# Tuning an antibody against a bacterial phosphatase

The surface this antibody covers is an acidic loop and the helix that follows it, where nonpolar side chains sit between glutamates. It belongs to a bacterial low molecular weight phosphotyrosine protein phosphatase.

Target sequence: MNILFICSRNQWRSPTAEQIWRNHATWSVSSAGTSRNAKRRVTAEHIRWADIIFVMEQKHKSRLIADFTRLLDYKPIHVLEIPDEYQYMDPELILILKESVPDIVTLTI

Starting antibody Fv: VH: EVQLVQSGAEVKKPGSSVKVSCKASGYTFTEFFMHWVRQAPGQGLEWIGEIYPKQDSTKYNQKFKDRATLTVDKSTSTAYMELSSLRSEDTAVYYCARPDGPLVLSGFAVWGQGTLVTVSS VL: DIQMTQSPSSVSASVGDRVTITCKASQSVSKYRAWYQQKPGKSPKLLIYKANKLASGVPSRFSDSGSGTDFTLTISSLQPEDFATYFCQQMHYKPKTFGGGTKVEIK

The two are predicted to dock like this:
């Protein structure tokens, strides 16, 4: 299962999600950002690679649809609704992600 | 049974400090955030901050950032809230509260009985 | 800070009445909201969290409905034990702000 996590700058929220599941037995995880200034900017290759996409906010979903319309046909995109209030590996962010992500992935399988 | 038992009422002079304790029992203390909330007489509820005991990670309401200190003693499963430079408007009941599960952003299911802090000149 | 505007500030009602209490957040708090009941001299009691999950032991006459910006606590048939003050809370943003409260009184 290839899982892509998206936020704006790829500094805090999406890299935390990648780190949490980096060593997962059956998941391959990656992260990227929608911003021009992102540490790792999302590309068409990220989109093709992903089986499921998690975005932190609705604006990220809207940006992906605007930039990658055809590549997103029939590709699950889930909005986690996690605000830009967390730094990298914040314990609260880790717990929110662990609460939200696994159940959604299980339902997709 | 999950319980939060707080220290007794305190009367303080302006400019002094208070340290309220919250002894937890019936659950794994380090796995849950502990929150602190106050309520002035006849008023609403105001969030002070939170601490995650496993990592001593704290976050504060910016209103209290320079005056409030949240700590824990893992060996006694006790959380502490210290408020310095007390003013009369700090007169309130202070509560510790714990979320419903180890999950973050669930409601505060377990509350201490409250500690009245009275600040009078 | 997220403003949590709760209305009304008080309501007079009779046993059996349907009571609604509204909370408005200055921006969406998603599902990360809760409702509390508080009686004089007591700690708050969690009623509902994470939009519409009932806390343990809370009767089904309590429910939440609405959006991340506009949500309502409904007591479908008021009971004598429901006369209390009610608070909404958001915990999506910090500080985790509460509404100003609604006192439900005997008519």
């Amino acid at each position: 299962m290839n899982i892509l996590f998206i936020c704006s700058r790829n500094q805090w929220r999406s890299p935390t999600a990648e780190q949490i599941w980096r060593n997962h037995a059956t998941w391959s995880v990656s992260s990227a950002g929608t911003s021009r200034n992102a540490k790792r900017r999302v590309t068409a290759e990220h989109i093709r690679w992903a089986d499921i996409i998690f975005v932190m906010e609705q604006k990220h979903k809207s940006r992906l649809i605007a930039d990658f319309t055809r590549l997103l046909d029939y590709k699950p995109i889930h909005v986690l609704e996690i605000p830009d209030e967390y730094q990298y590996m914040d314990p609260e962010l880790i717990l929110i992600l662990k609460e939200s992500v696994p159940d959604i992935v299980t339902l997709t399988i | 049974e999950v319980q939060l038992v707080q220290s007794g009422a305190e009367v303080k002079k302006p400019g002094s400090s208070v340290k309220v304790s919250c002894k937890a029992s019936g659950y794994t203390f380090t796995e849950f955030f502990m929150h602190w909330v106050r309520q002035a007489p006849g008023q609403g509820l105001e969030w002070i901050g939170e601490i995650y005991p496993k990592q001593d990670s704290t976050k504060y309401n910016q209103k209290f950032k320079d005056r409030a200190t949240l700590t824990v003693d893992k060996s006694t499963s006790t959380a502490y809230m210290e408020l310095s430079s007390l003013r009369s408007e700090d007169t309130a009941v202070y509560y510790c509260a714990r979320p419903d599960g180890p999950l973050v952003l669930s409601g505060f299911a377990v509350w201490g009985q409250g500690t009245l802090v009275t600040v009078s000149s | 800070d997220i403003q949590m505007t709760q209305s009304p500030s008080s309501v007079s009602a009779s046993v059996g009445d349907r009571v609604t209490i509204t909370c408005k957040a200055s921006q969406s708090v998603s599902k990360y909201r809760a409702w509390y009941q508080q009686k004089p001299g007591k700690s708050p009691k969690l009623l509902i969290y994470k939009a519409n999950k009932l806390a343990s032991g809370v009767p089904s006459r309590f429910s939440d409905s609405g959006s991340g910006t506009d949500f309502t606590l409904t007591i479908s048939s008021l009971q004598p034990e429901d006369f209390a003050t009610y608070f909404c809370q958001q915990m999506h943003y910090k500080p985790k702000t509460f509404g100003g409260g609604t006192k439900v009184e005997i008519k």

Every structure and binding effect here comes from computation rather than experiment. Antibody residues carry H: (heavy) or L: (light) and are numbered sequentially along each chain, while target residues have no prefix. Each round modifies the parent, the best design so far.

## Round 1: H:F33S+H:Y52H

H:F33 in CDR-H1 rests against P91, E92 and L95 on the helix, and H:Y52 in CDR-H2 touches P91 and L95. The variant is predicted to engage the target far less strongly than the parent. It has no reliable bound structure, plausibly because two aromatic supports shrink at once.

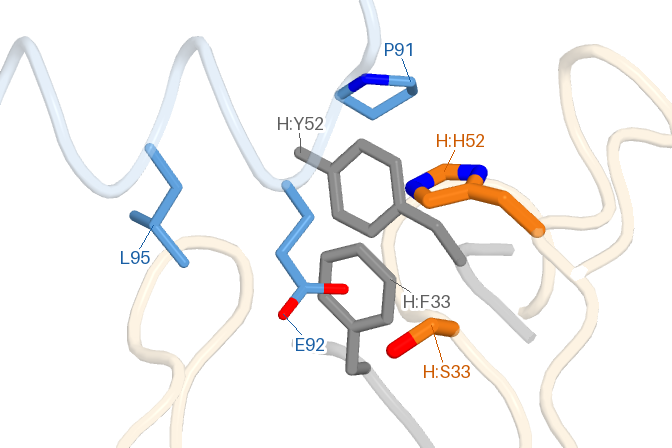
H:F33S+H:Y52H, with old side chains in gray, new ones in orange and target residues P91, E92 and L95 in blue. Here and below, any dashes link polar atoms that lie close in one sampled model; the text goes by what most predictions agree on, which may be fewer bonds.

## Round 2: H:L103Y+H:V104P

In CDR-H3, H:L103 touches E99, while H:V104 lies against E92, L95 and I96. Per the model, this pair probably boosts affinity greatly, and the variant becomes the parent. The tyrosine reaches I96 as well as E99, and the proline keeps the valine's partners. Broader helix coverage and a stiffer loop may both contribute.

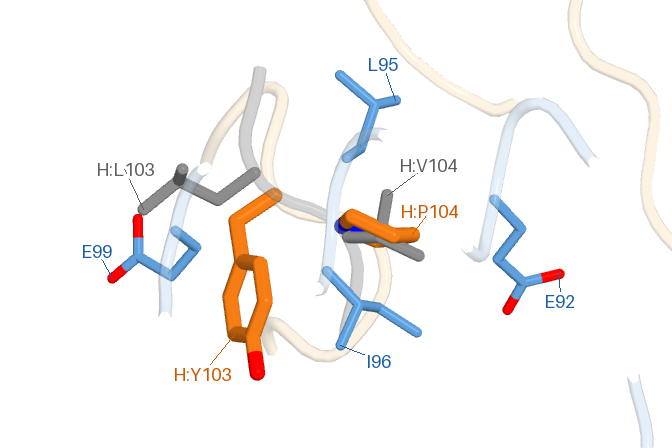
H:L103Y+H:V104P beside E92, L95, I96 and E99.

## Round 3: H:Y103I+L:Y93E

H:Y103 covers I96 and E99, and L:Y93 in CDR-L3 leans on P83 and E85. In this binder, the substitutions sharply reduce predicted binding. The isoleucine loses I96, while the glutamate loses P83 and sits close to E85. Thinner packing and charge repulsion are both likely costs.

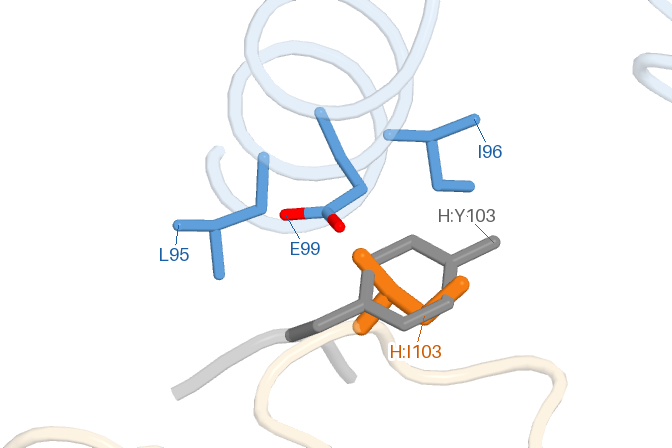
H:Y103I beside L95, I96 and E99.

## Round 4: L:K94V

L:K94 in CDR-L3 makes a backbone hydrogen bond to E85 and a salt bridge with E92. The model suggests that valine leaves affinity about where it was, so the parent stays. The valine only grazes E85, and H:Y103 trades I96 for L95 and K98. That shift may offset the lost polar contacts.

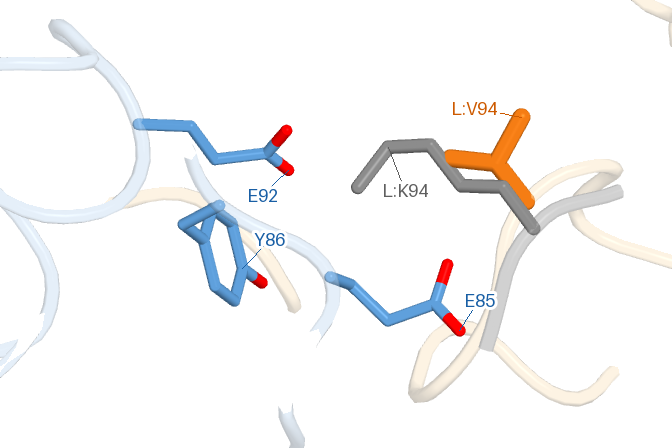
L:K94V with E85, Y86 and E92.

## Round 5: H:E50R+H:Y103R

H:E50 in CDR-H2 sits near the like-charged E92, and H:Y103 touches I96 and E99. The variant is computed to engage the target much less strongly than the parent. H:R50 forms salt bridges with D90 and E92, and H:R103 with E99, but H:Y52 loses L95 and H:K59 loses its bridge to E92. The new charge pairs apparently cannot repay the missing ring and disturbed neighbors.

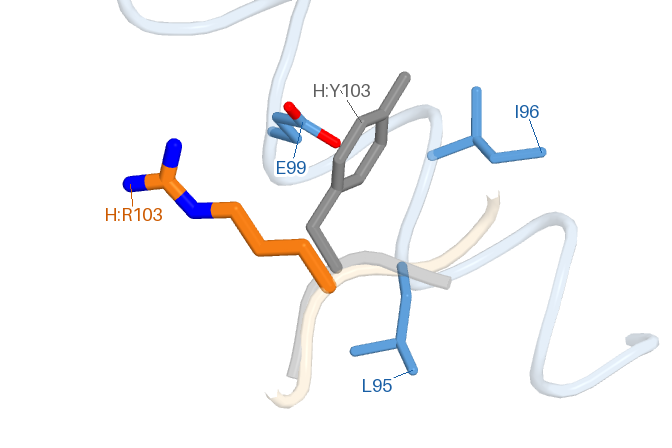
H:Y103R with L95, I96 and E99.

## Round 6: H:P104R+L:H92A

H:P104 nestles against E92, L95 and I96, and L:H92 in CDR-L3 touches P83. Per the model, the pair probably lowers affinity steeply. No trustworthy binding geometry emerges. Arginine may be too bulky for the proline's spot, though removing the histidine ring could also matter.

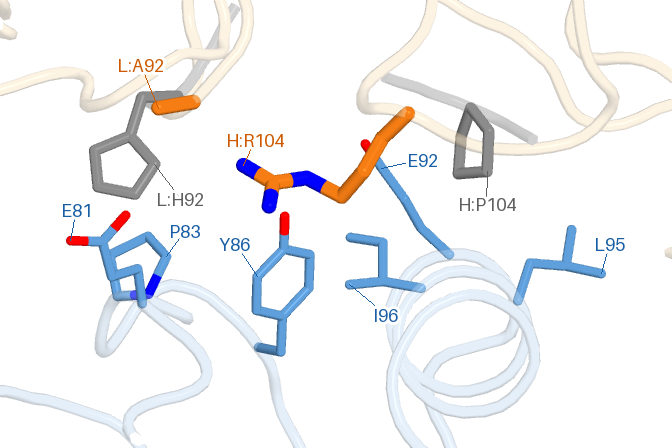
H:P104R+L:H92A laid onto the parent's pose, near P83, E92, L95 and I96.

## Round 7: H:Y103L

This substitution returns H:Y103, which contacts I96 and E99, to the original leucine. In this binder, it reduces predicted binding. The leucine touches only E99. Because H:P104 stays, the round isolates a contribution from the tyrosine, probably its wider reach across the helix.

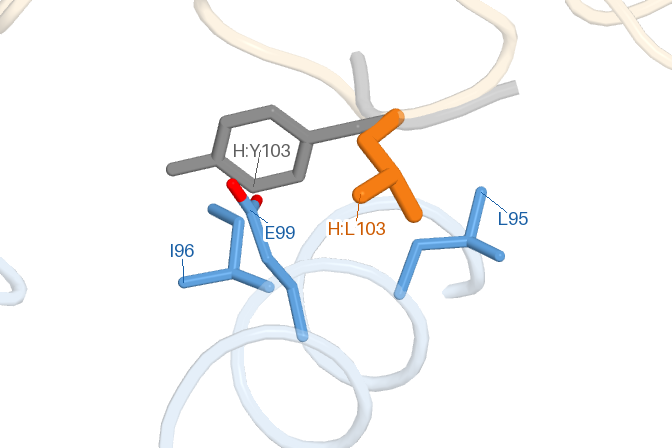
H:Y103L next to L95, I96 and E99.

## Round 8: H:Y52W+H:P104E

H:Y52 rests on P91 and L95, and H:P104 on E92, L95 and I96. The model suggests that the substitutions leave affinity far lower than before. It cannot place this variant with confidence. A glutamate beside E92 would probably be repelled, and the larger tryptophan might crowd the helix.

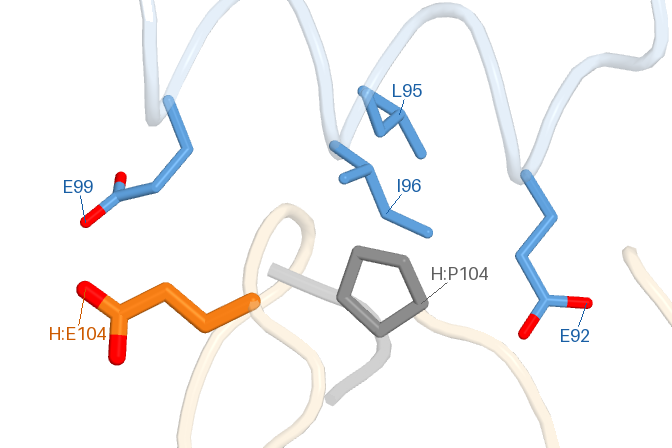
H:P104E laid onto the parent's pose, near E92, L95, I96 and E99.

## Round 9: L:K53N+L:H92Y

L:K53 in CDR-L2 has no lasting target contact, while L:H92 touches P83. The variant is predicted to engage the target less strongly than the parent. The tyrosine keeps P83, adds E81 and hydrogen bonds to its backbone, while the asparagine stays unengaged. These contacts do not explain the drop, though losing a positive charge near an acidic target might.

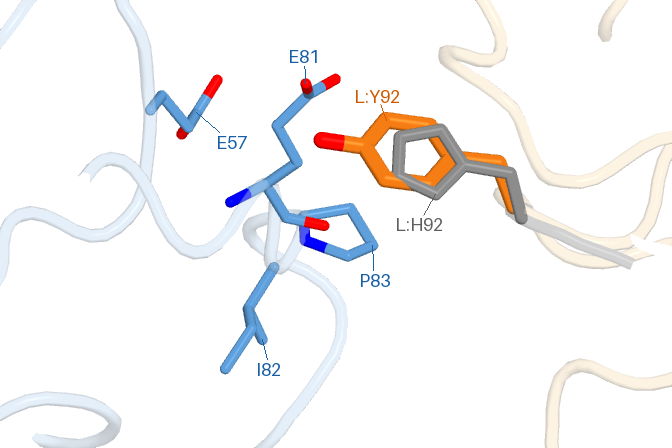
L:H92Y among E57, E81, I82 and P83.

## Round 10: L:S30F

L:S30 in CDR-L1 hydrogen bonds to E81. Per the model, phenylalanine probably boosts affinity, and it is carried forward. The ring lies against E81, L:K94 gains a hydrogen bond to Y86, H:Y103 moves from I96 to L95, and L:Y93 lets go of E85. A broad contact may be worth more here than the serine's hydrogen bond, for which water can compete.

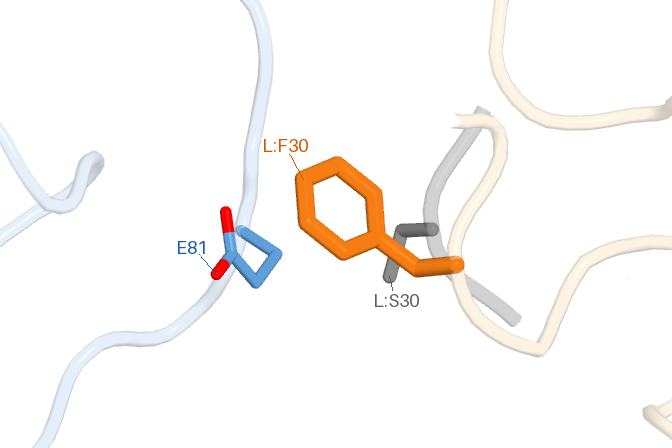
L:S30F beside E81.

## Round 11: H:Q55I

H:Q55 in CDR-H2 sits against P91. In this binder, isoleucine reduces predicted binding. It still touches P91, but L:K50 loses its salt bridge with E99, L:K94 loses Y86, and H:Y103 and L:Y93 revert to their earlier contacts. The cost may come from a shift across the interface.

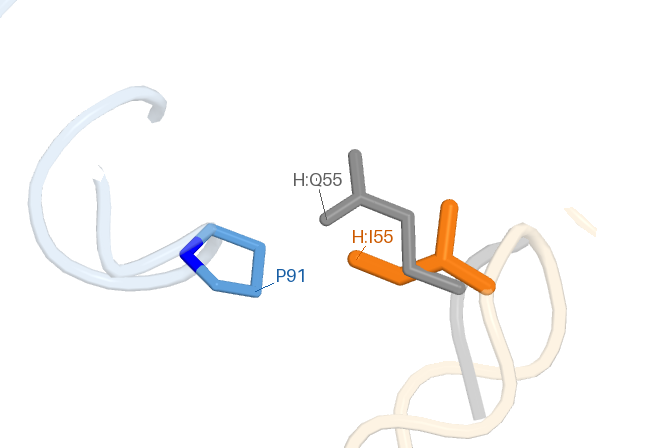
H:Q55I beside P91.

## Round 12: L:F30A

L:F30 lays its ring against E81. The model suggests that alanine leaves affinity lower than before. The alanine still touches E81, and L:Y93 regains E85, but H:Y103 loses L95 and L:K94 loses Y86. Both serine and alanine trail phenylalanine, so bulk here seems to help seat the antibody.

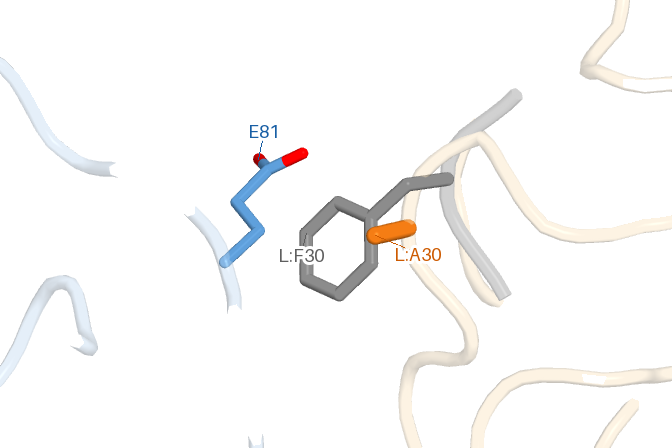
L:F30A next to E81.

## Round 13: H:Y103K+H:P104K

H:Y103 now spans L95, K98 and E99, and H:P104 contacts E92, L95 and I96. The double lysine variant is expected to engage the target far less strongly than the parent. Its placement on the target is uncertain. Despite the nearby glutamates, flexible charged chains probably make poor cover for L95 and I96.

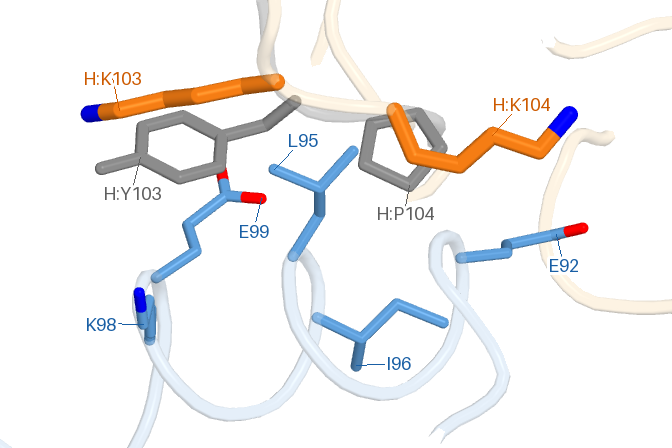
H:Y103K+H:P104K with E92, L95, I96, K98 and E99.

## Round 14: H:L105R+L:Y93R

H:L105 in CDR-H3 touches I96, and L:Y93 touches P83. Per the model, the two arginines probably boost affinity, and both join the parent. Each keeps the old contact, H:R105 adds a hydrogen bond to the E81 backbone, and L:K94 settles against E85. Positive charge that preserves packing plausibly suits the acidic loop, but neither substitution can be credited alone.

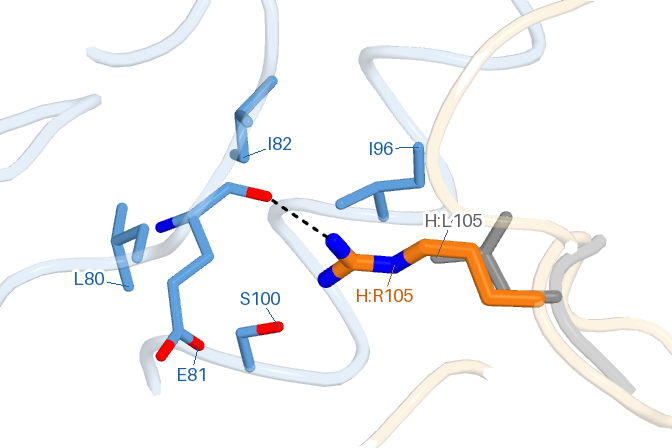
H:L105R among L80, E81, I82, I96 and S100.

## Round 15: H:S57H+L:H92Y

H:S57 in CDR-H2 just brushes P91, while L:H92 now rests on E81 and P83. In this binder, the pair does not noticeably alter predicted binding, and the parent is kept. H:H57 makes fuller contact with P91, and L:Y92 keeps the same partners. Both changes may be nearly neutral, or they may cancel.

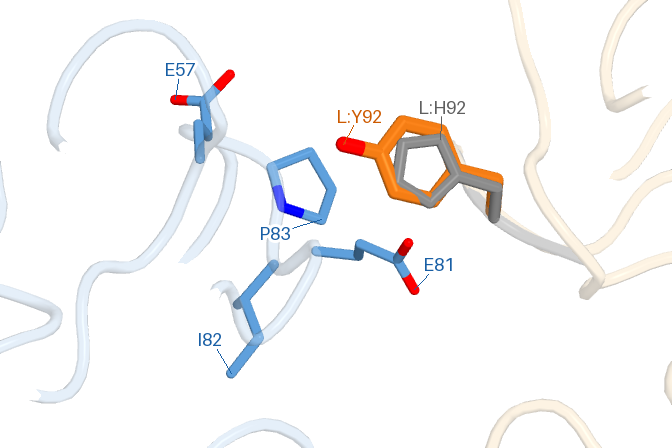
L:H92Y with E57, E81, I82 and P83.

## Round 16: H:Y103L+L:H92Y

H:Y103 covers L95 and E99, and L:H92 covers E81 and P83. The model suggests that the pair leaves affinity lower than before. The leucine reaches only E99, L:Y92 retains both contacts, and L:K94 loses Y86. Given round 7, the leucine is the likelier cause.

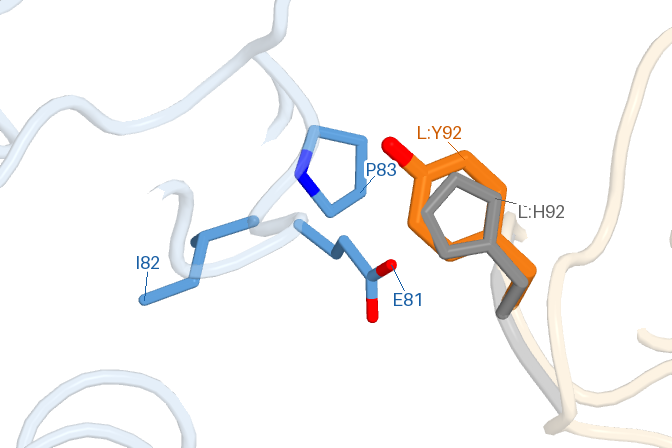
L:H92Y beside E81, I82 and P83.

## The final design: H:L103Y+H:V104P+H:L105R+L:S30F+L:Y93R

The best design combines the substitutions from rounds 2, 10 and 14. Its interface is confidently modelled, and it is predicted to bind far better than the starting antibody.

Final sequence: VH: EVQLVQSGAEVKKPGSSVKVSCKASGYTFTEFFMHWVRQAPGQGLEWIGEIYPKQDSTKYNQKFKDRATLTVDKSTSTAYMELSSLRSEDTAVYYCARPDGPYPRSGFAVWGQGTLVTVSS VL: DIQMTQSPSSVSASVGDRVTITCKASQSVFKYRAWYQQKPGKSPKLLIYKANKLASGVPSRFSDSGSGTDFTLTISSLQPEDFATYFCQQMHRKPKTFGGGTKVEIK

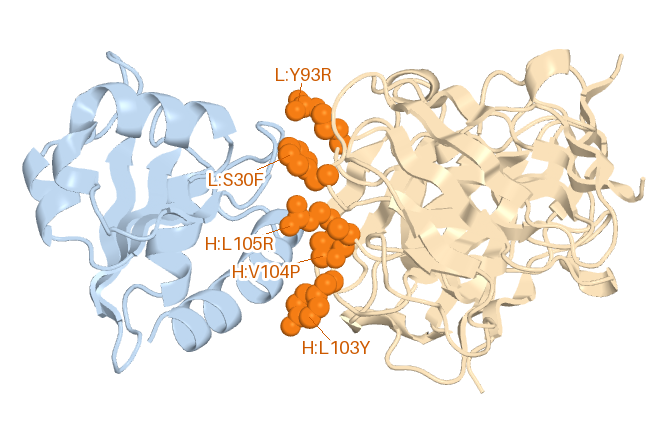
The final complex, with the target in pale blue, the antibody in pale orange and the substituted side chains as orange spheres.

## What this target wants

On the helix, the predictions favor close packing: a broad aromatic such as H:Y103 over L95 and E99, and a compact, uncharged residue such as H:P104 against E92, L95 and I96. They also favor keeping the aromatic pair H:F33 and H:Y52, along with H:Q55 beside P91.

Along the acidic loop, they favor a large ring such as L:F30 against E81, plus H:R105 and L:R93, which were tested only together. H:K59, L:K50, L:K94 and L:K96 supply salt bridges to the target's acidic residues, although L:K94 appears replaceable in an earlier parent.

The predictions argue against a small residue at L:30, a glutamate facing E85, and charges at H:103 or H:104, though the evidence on charge comes from paired substitutions. On this acidic surface, they favor added positive charge where the existing packing survives.